Fitting a small helical binder to a thioredoxin

How can a small protein hold on to a surface that mixes oily, polar and charged groups? That was the problem posed by this site on thiol reductase thioredoxin from Caldilineaceae, where a helix bearing both small and aromatic side chains lay beside loops rich in polar and acidic residues. Covering nonpolar surface generally pays, but a polar group stripped of its water needs a new partner.

The target sequence: MFDQLKKRLGIGRLPQKPHQETETASSPQSPSIVDVTDADFESVVLQSSLPAVVDFWAEWCQPCQVMSAYVSFLAKEYAGRLLVAALDTDENPQTPAHYHVMGLPTLLLLRNGEEVDRIVGVVGYEELKTRVEALLGRS

The starting minibinder, 66 residues long: DKDLTLDDFEDYYFQQFLYYYIKLLRALRKRGRRGDLTEEDEELEDEFIRFMMYFYYARERRRRLL

Computed backbone of the complex, before any changes:
Amino acid sequence: MFDQLKKRLGIGRLPQKPHQETETASSPQSPSIVDVTDADFESVVLQSSLPAVVDFWAEWCQPCQVMSAYVSFLAKEYAGRLLVAALDTDENPQTPAHYHVMGLPTLLLLRNGEEVDRIVGVVGYEELKTRVEALLGRS
Amino acid sequence: DKDLTLDDFEDYYFQQFLYYYIKLLRALRKRGRRGDLTEEDEELEDEFIRFMMYFYYARERRRRLL
């Protein structure tokens, strides 16, 4: 029902046409989740100047969908202060192995290229925000 | 059969929305790596996220008032 509530055509079309005229090539840097792979995890995540949250998921993992939604909320609410990335563990097995990711969903929270916290399983969005605030605030 | 609450219906349809949204988001991220995102795709992603956030916070506010 909610997927059809907005009928992607009805709302997204009307208000956006004049706005599009000013949207140039800067859209790819909008606050969105960055898809990362074993090949670019270091350069995108570990070398980031921002603290990072990395969402480890797999298609067969239905609880991952809840955490991926919450992670998308983080990307919007913490735009400019937090790097939010996602990694498909079936397609990218080396990074999960390196960090000893043993179950899904798993979120890694990193600062200065080092893991400082992790969340295994599903938590509520308020707890997730509390963990992110600690990541950003140091204490 | 009215043992179902409004929260039960919202949870069910919110989960259905999450399933379709996450599949779209994953496809959009792959297109973004190739530079294939359309403006409509980006607008829908932003709209879906904002809509889910709106529903999440509206439910939290309503539950706190009850």

Every structure and every change in binding described here was computed, not measured.

At the start, the binder's first helix laid Leu18 and Ile22 around the target's Ala69, and Arg26 against the target's Trp57 and Glu59. Its second helix brought Met52, Met53 and Tyr56 to the target's Phe73. Each new design was made from the best one so far, which I'll call the template.

The L18W+Y20I variant of the binder kept roughly the same predicted affinity. In the first helix, Leu18 had touched the target's Val66 and Ala69. The larger tryptophan, in a shifted pose, left Val66 and reached Tyr70 and Phe73, while binder position 20 stayed out of contact. The new aromatic neighbours apparently brought no net benefit, and the template stood.

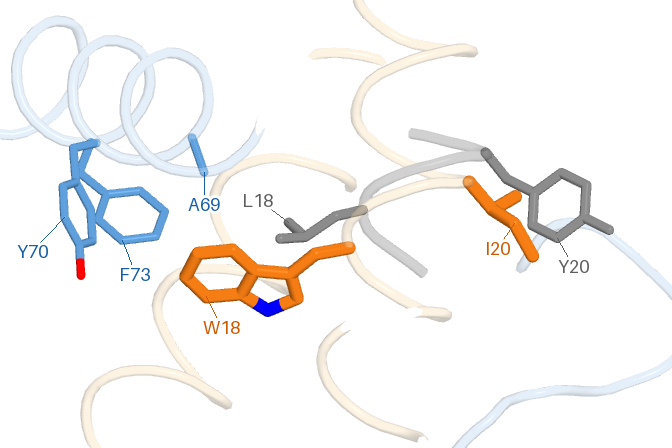
L18W+Y20I near the target's Ala69, Tyr70 and Phe73, with old side chains gray, new ones orange and target residues blue. Each close-up shows one of several predicted models, with close polar atoms joined by dashes; the text goes by what most predictions agree on, which may be fewer bonds.

Against the target, E43H made for an essentially unchanged binder in the prediction. Neither glutamate nor histidine at this second-helix position held a lasting contact, which probably explains why the charge mattered little. The mutation was not kept.

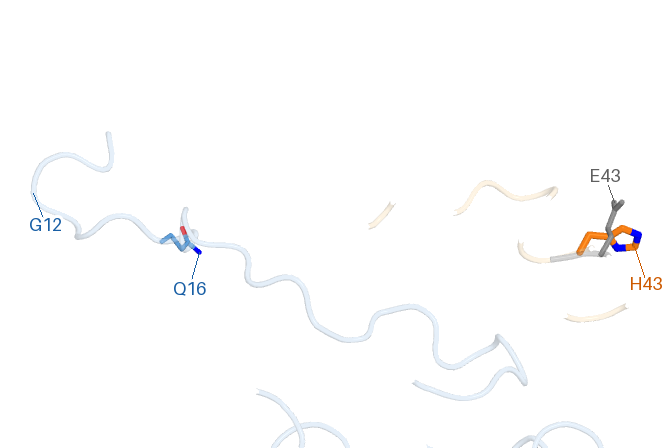
E43H, with the target's Gly12 and Gln16.

Next came R26A+I49M, which weakened predicted affinity. The binder's Arg26 had lain on Trp57 and formed a salt bridge with Glu59, while its Ile49, in the second helix, had rested on Ser72 and Lys76. This design could not be placed reliably and was dropped. Losing arginine's reach and charge was a plausible cause, but the flexible methionine could have contributed.

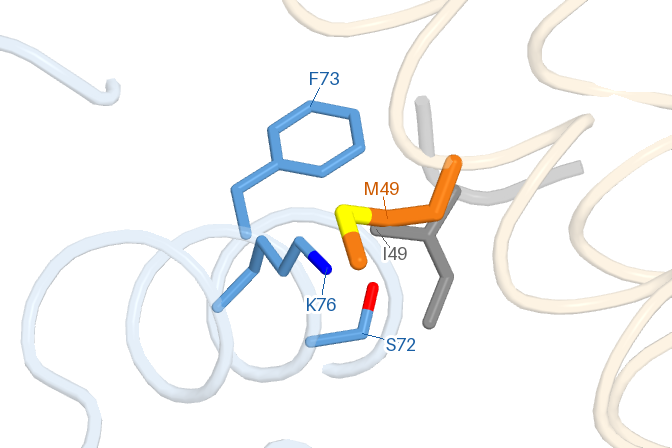
I49M, with the target's Ser72, Phe73 and Lys76.

So here's the deal with the L37F variant: it was predicted to bind the target better. Leu37, in the binder's loop, had found no steady partner, but phenylalanine settled against the target's Gln29, Ser30 and Pro31. Flat aromatic rings often stack well on proline, which may explain the fit. The pose also shifted, and the binder's Glu45 gained packing against Pro31 and Ser32 and a hydrogen bond to the Ser32 backbone. This design became the template.

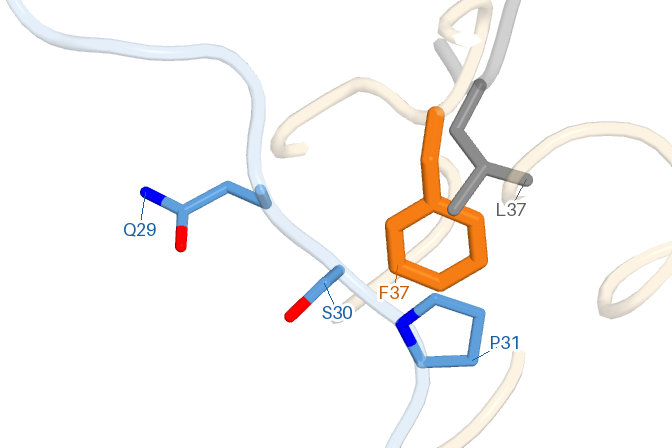
L37F, with the target's Gln29, Ser30 and Pro31.

The F51N+M53Y variant gained predicted affinity. Both positions lay in the second helix, where 51 engaged nothing on the target before or after. Met53 had touched the target's Phe73 and Glu77, and tyrosine kept only Phe73. As the binder moved, its Glu45 formed a salt bridge with Lys76, its Asp46 stopped packing there, and its Tyr57 lost a hydrogen bond to Glu77. Ring-to-ring packing and the new charge pair may have outweighed the losses, though neither mutation was tested alone. Both went into the template.

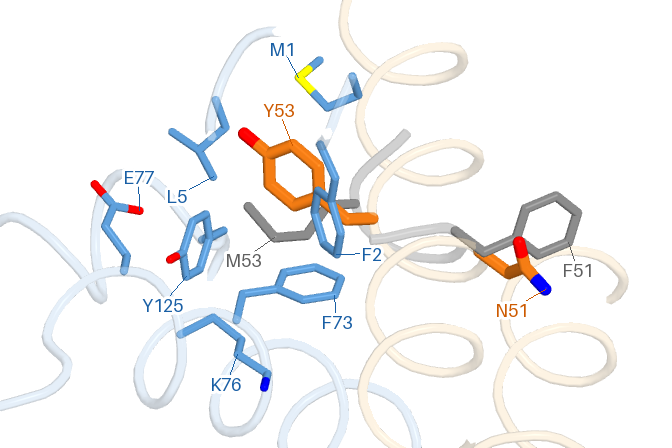
F51N+M53Y, with target residues including Phe73, Lys76, Glu77 and Tyr125.

Against the target, I22F+R50Q made for a worse binder, as modelled. Ile22 had fitted against the target's Gln65, Ser68 and Ala69. Phenylalanine lost Ala69 and the pose moved, suggesting that a ring was an awkward shape for this spot. Position 50, in the binder's second helix, had no stable contact as either residue, though an indirect effect remained possible. Neither mutation was kept.

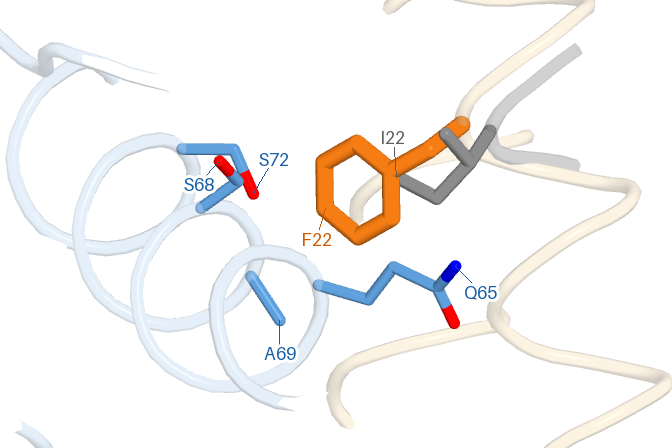
I22F, with the target's Gln65, Ser68, Ala69 and Ser72.

As for R33A, it left predicted affinity about where it was. Arg33, at the end of the first helix, had touched the target's Thr37 and formed a salt bridge with Asp35. Alanine gave up these contacts, and the pose shifted. Exposed charge pairs often barely repay the cost of displacing water, which may have been the case here. The template kept its arginine.

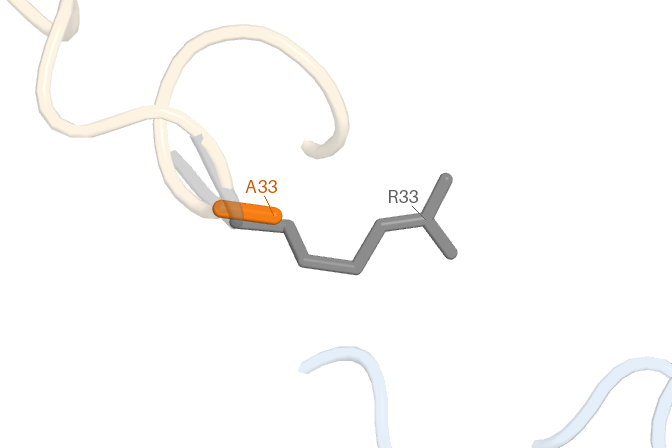
R33A in the binder.

Here's how it went with I22S+Y56I: the design was predicted to bind far worse. Serine removed most of the nonpolar bulk facing the target's Ala69, and isoleucine replaced a second-helix ring that had nestled among the target's Tyr70, Phe73 and Tyr125. No trustworthy arrangement of the complex emerged. Packing may have suffered on both helices, and the pair was discarded.

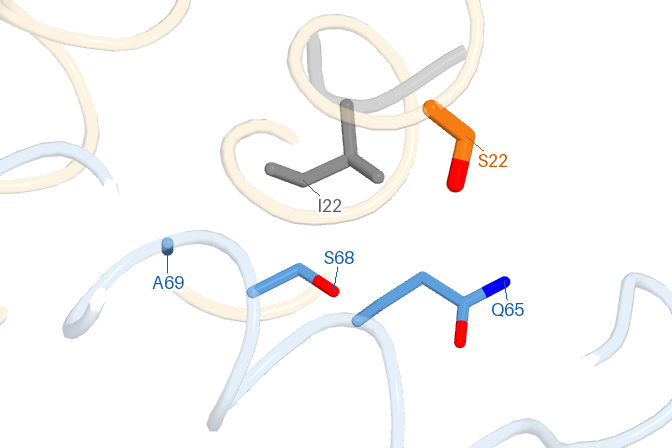
I22S, with the target's Gln65, Ser68 and Ala69.

The E45M+R50M variant lost a great deal of predicted affinity. The binder's Glu45 had linked the target's loop and helix, lying against Pro31, hydrogen bonding to Ser32 and pairing with Lys76. Methionine has no carboxylate to do that polar work, a likelier explanation than the loss of the noncontacting Arg50. The design's placement was too uncertain to confirm this, and the template stayed.

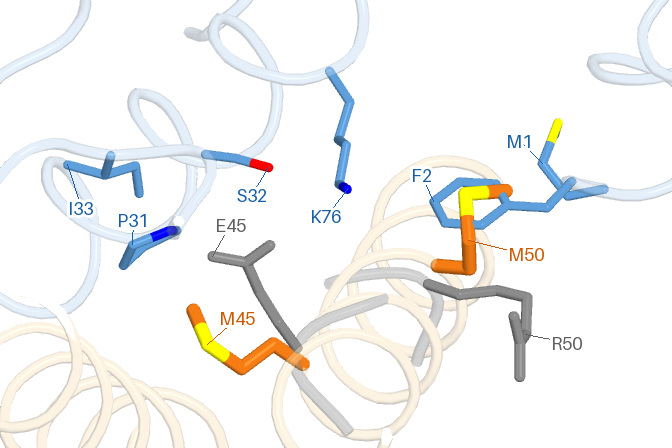
E45M+R50M, with target residues including Pro31, Ser32, Ile33 and Lys76.

Against the target, I22S+R50Y made for a much poorer binder in the calculation. Serine only grazed the target's Gln65, Ser68 and Ala69, where isoleucine had packed, and tyrosine at binder position 50 found no partner. The binder's Arg33 gained a hydrogen bond to the Asp35 backbone and a salt bridge with Asp40, but these apparently could not make up for an underfilled interface. This design was set aside too.

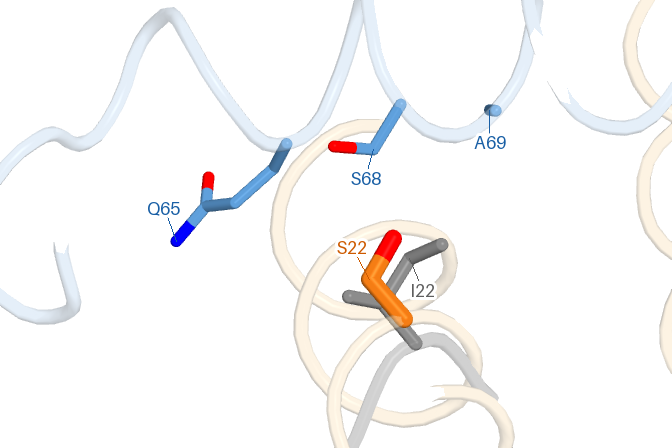
I22S, with the target's Gln65, Ser68 and Ala69.

Then came R26S+R50I, which sharply weakened predicted affinity. In the template, Arg26 had rested against the target's Trp57, while Arg50 had stayed clear of the target. Serine was probably too short to cover the tryptophan ring, although there was no dependable model of the new complex to inspect. The template was unchanged.

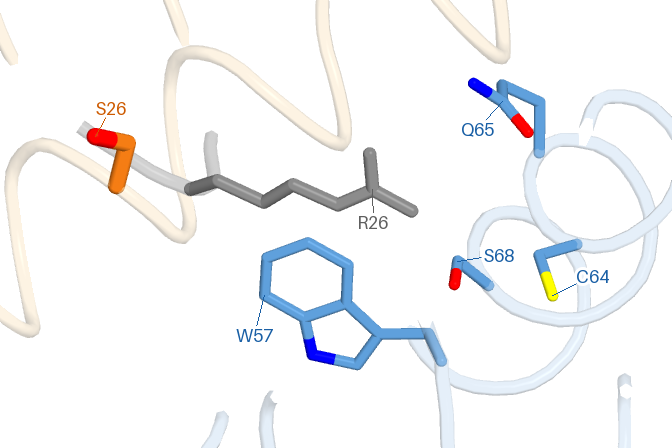
R26S, with the target's Trp57, Cys64, Gln65 and Ser68.

So here's the story with F37I+Y53H: it was expected to bind the target far worse. Histidine at binder position 53 still touched Phe73, but isoleucine at 37 let go of the target's Gln29, Ser30 and Pro31. In the altered pose, the binder's Glu45 lost its hold on Pro31, the Ser32 backbone and Lys76, although its Arg26 gained a hydrogen bond to Ser68. This pointed to the missing ring at 37 without clearing the histidine, and neither was retained.

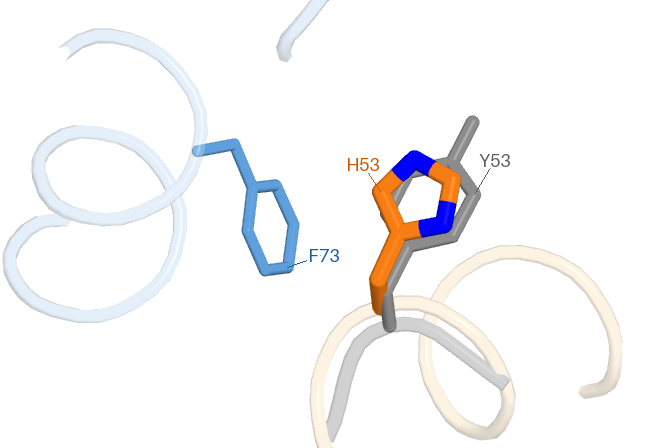
Y53H, with the target's Phe73.

The L18M+D36E variant gained affinity in the prediction. Leu18 had touched the target's Val66 and Ala69, whereas methionine touched only Ala69 and the binder's Phe14 took over Val66. The binder's Tyr19 also gained packing against Glu59, and its Arg26 a hydrogen bond to Gln65, while its Ile22 lost Gln65 and its Arg33 lost the salt bridge to Asp35. Perhaps the unbranched methionine let the first helix settle differently. Loop position 36 made no steady contact either way, but its share could not be separated. Both mutations joined the template.

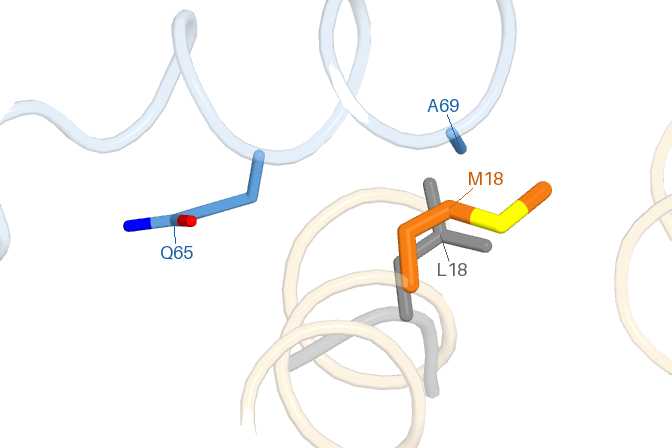
L18M, with the target's Gln65 and Ala69.

Against the target, Y19A made for a binder of much the same computed strength. Tyr19, in the first helix, had touched the target's Glu59 and Gln65 and hydrogen bonded to Glu59. Alanine kept only Gln65, which the binder's Ile22 also regained. The binder's Arg26 lost hydrogen bonds to Gln65 and Ser68, as did its Arg33 to the Asp35 backbone, so these polar links seemed to add little overall. The template kept its tyrosine.

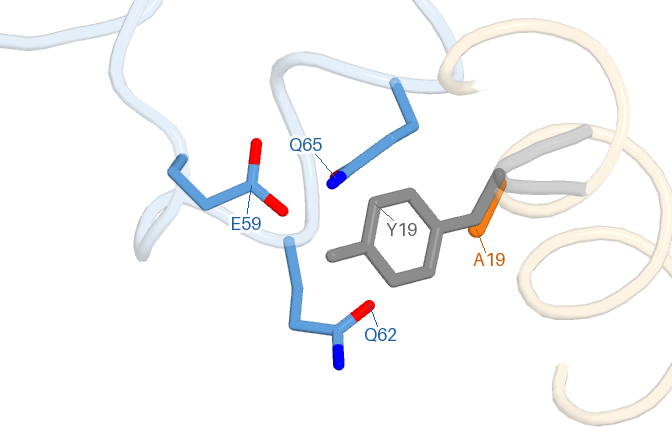
Y19A, with the target's Glu59, Gln62 and Gln65.

A word on F37L+E43D: it greatly weakened predicted affinity. Back as leucine, binder position 37 no longer held the target's Gln29, Ser30 and Pro31. The pose moved, the binder's Glu45 lost packing and a hydrogen bond at Ser32, and its Tyr19 lost packing against Glu59. Position 43 stayed out of contact and had tolerated histidine earlier, so the lost ring was the likelier cause. The design was not taken forward.

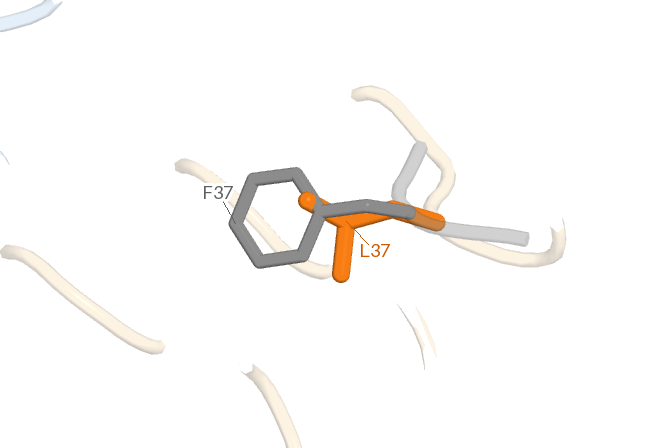
F37L in the binder.

And here's the deal with I22V+R61E: it was modelled as binding far worse. Ile22 had sat against the target's Ser68 and Ala69, and valine, shorter by one carbon, may have left a gap. The binder's Arg61 had no regular contact, but reversing its charge could have affected the second helix or the attraction to an acidic surface. With the complex poorly defined, the contacts could not settle the matter, and both mutations were dropped.

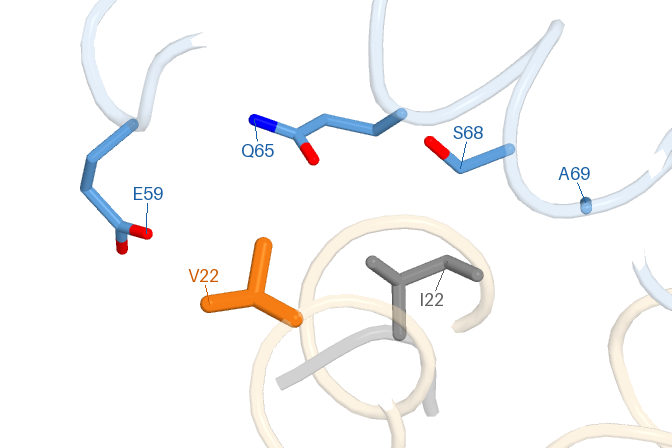
I22V, with the target's Glu59, Gln65, Ser68 and Ala69.

The best design overall therefore carried L18M+D36E+L37F+F51N+M53Y. It was predicted to bind far better than the starting minibinder, and its interface was modelled with confidence.

Its sequence: DKDLTLDDFEDYYFQQFMYYYIKLLRALRKRGRRGEFTEEDEELEDEFIRNMYYFYYARERRRRLL

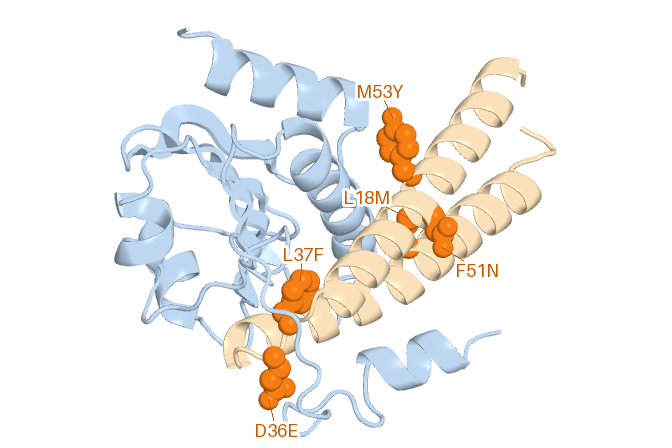
The whole final complex, with the target pale blue, the binder pale orange and the side chains changed from the start as orange spheres.

So what did this target want? Most clearly, the predictions favored an aromatic ring at binder position 37, against the target loop around Pro31, accompanied by a glutamate at 45 to link the target's Ser32 and Lys76. In the binder's first helix they favored isoleucine at 22, fitted against Ser68 and Ala69, and a long arginine at 26 over Trp57. The best design also set Met18 on the target's Ala69 and gathered Ile49, Met52, Tyr53 and Tyr56 around its Phe73. Apart from Phe37, these preferences rested on paired mutations or on contacts alone, and several losing pairs also removed the binder's Arg50, whose own role stayed unresolved.

The binder's Tyr19, Arg33 and Glu43 could each be replaced at little predicted cost. The changes to avoid, by these predictions, were an aliphatic residue at 37, a smaller or bulkier one at 22, a short one at 26, and the loss of the carboxylate at 45 or the ring at 56.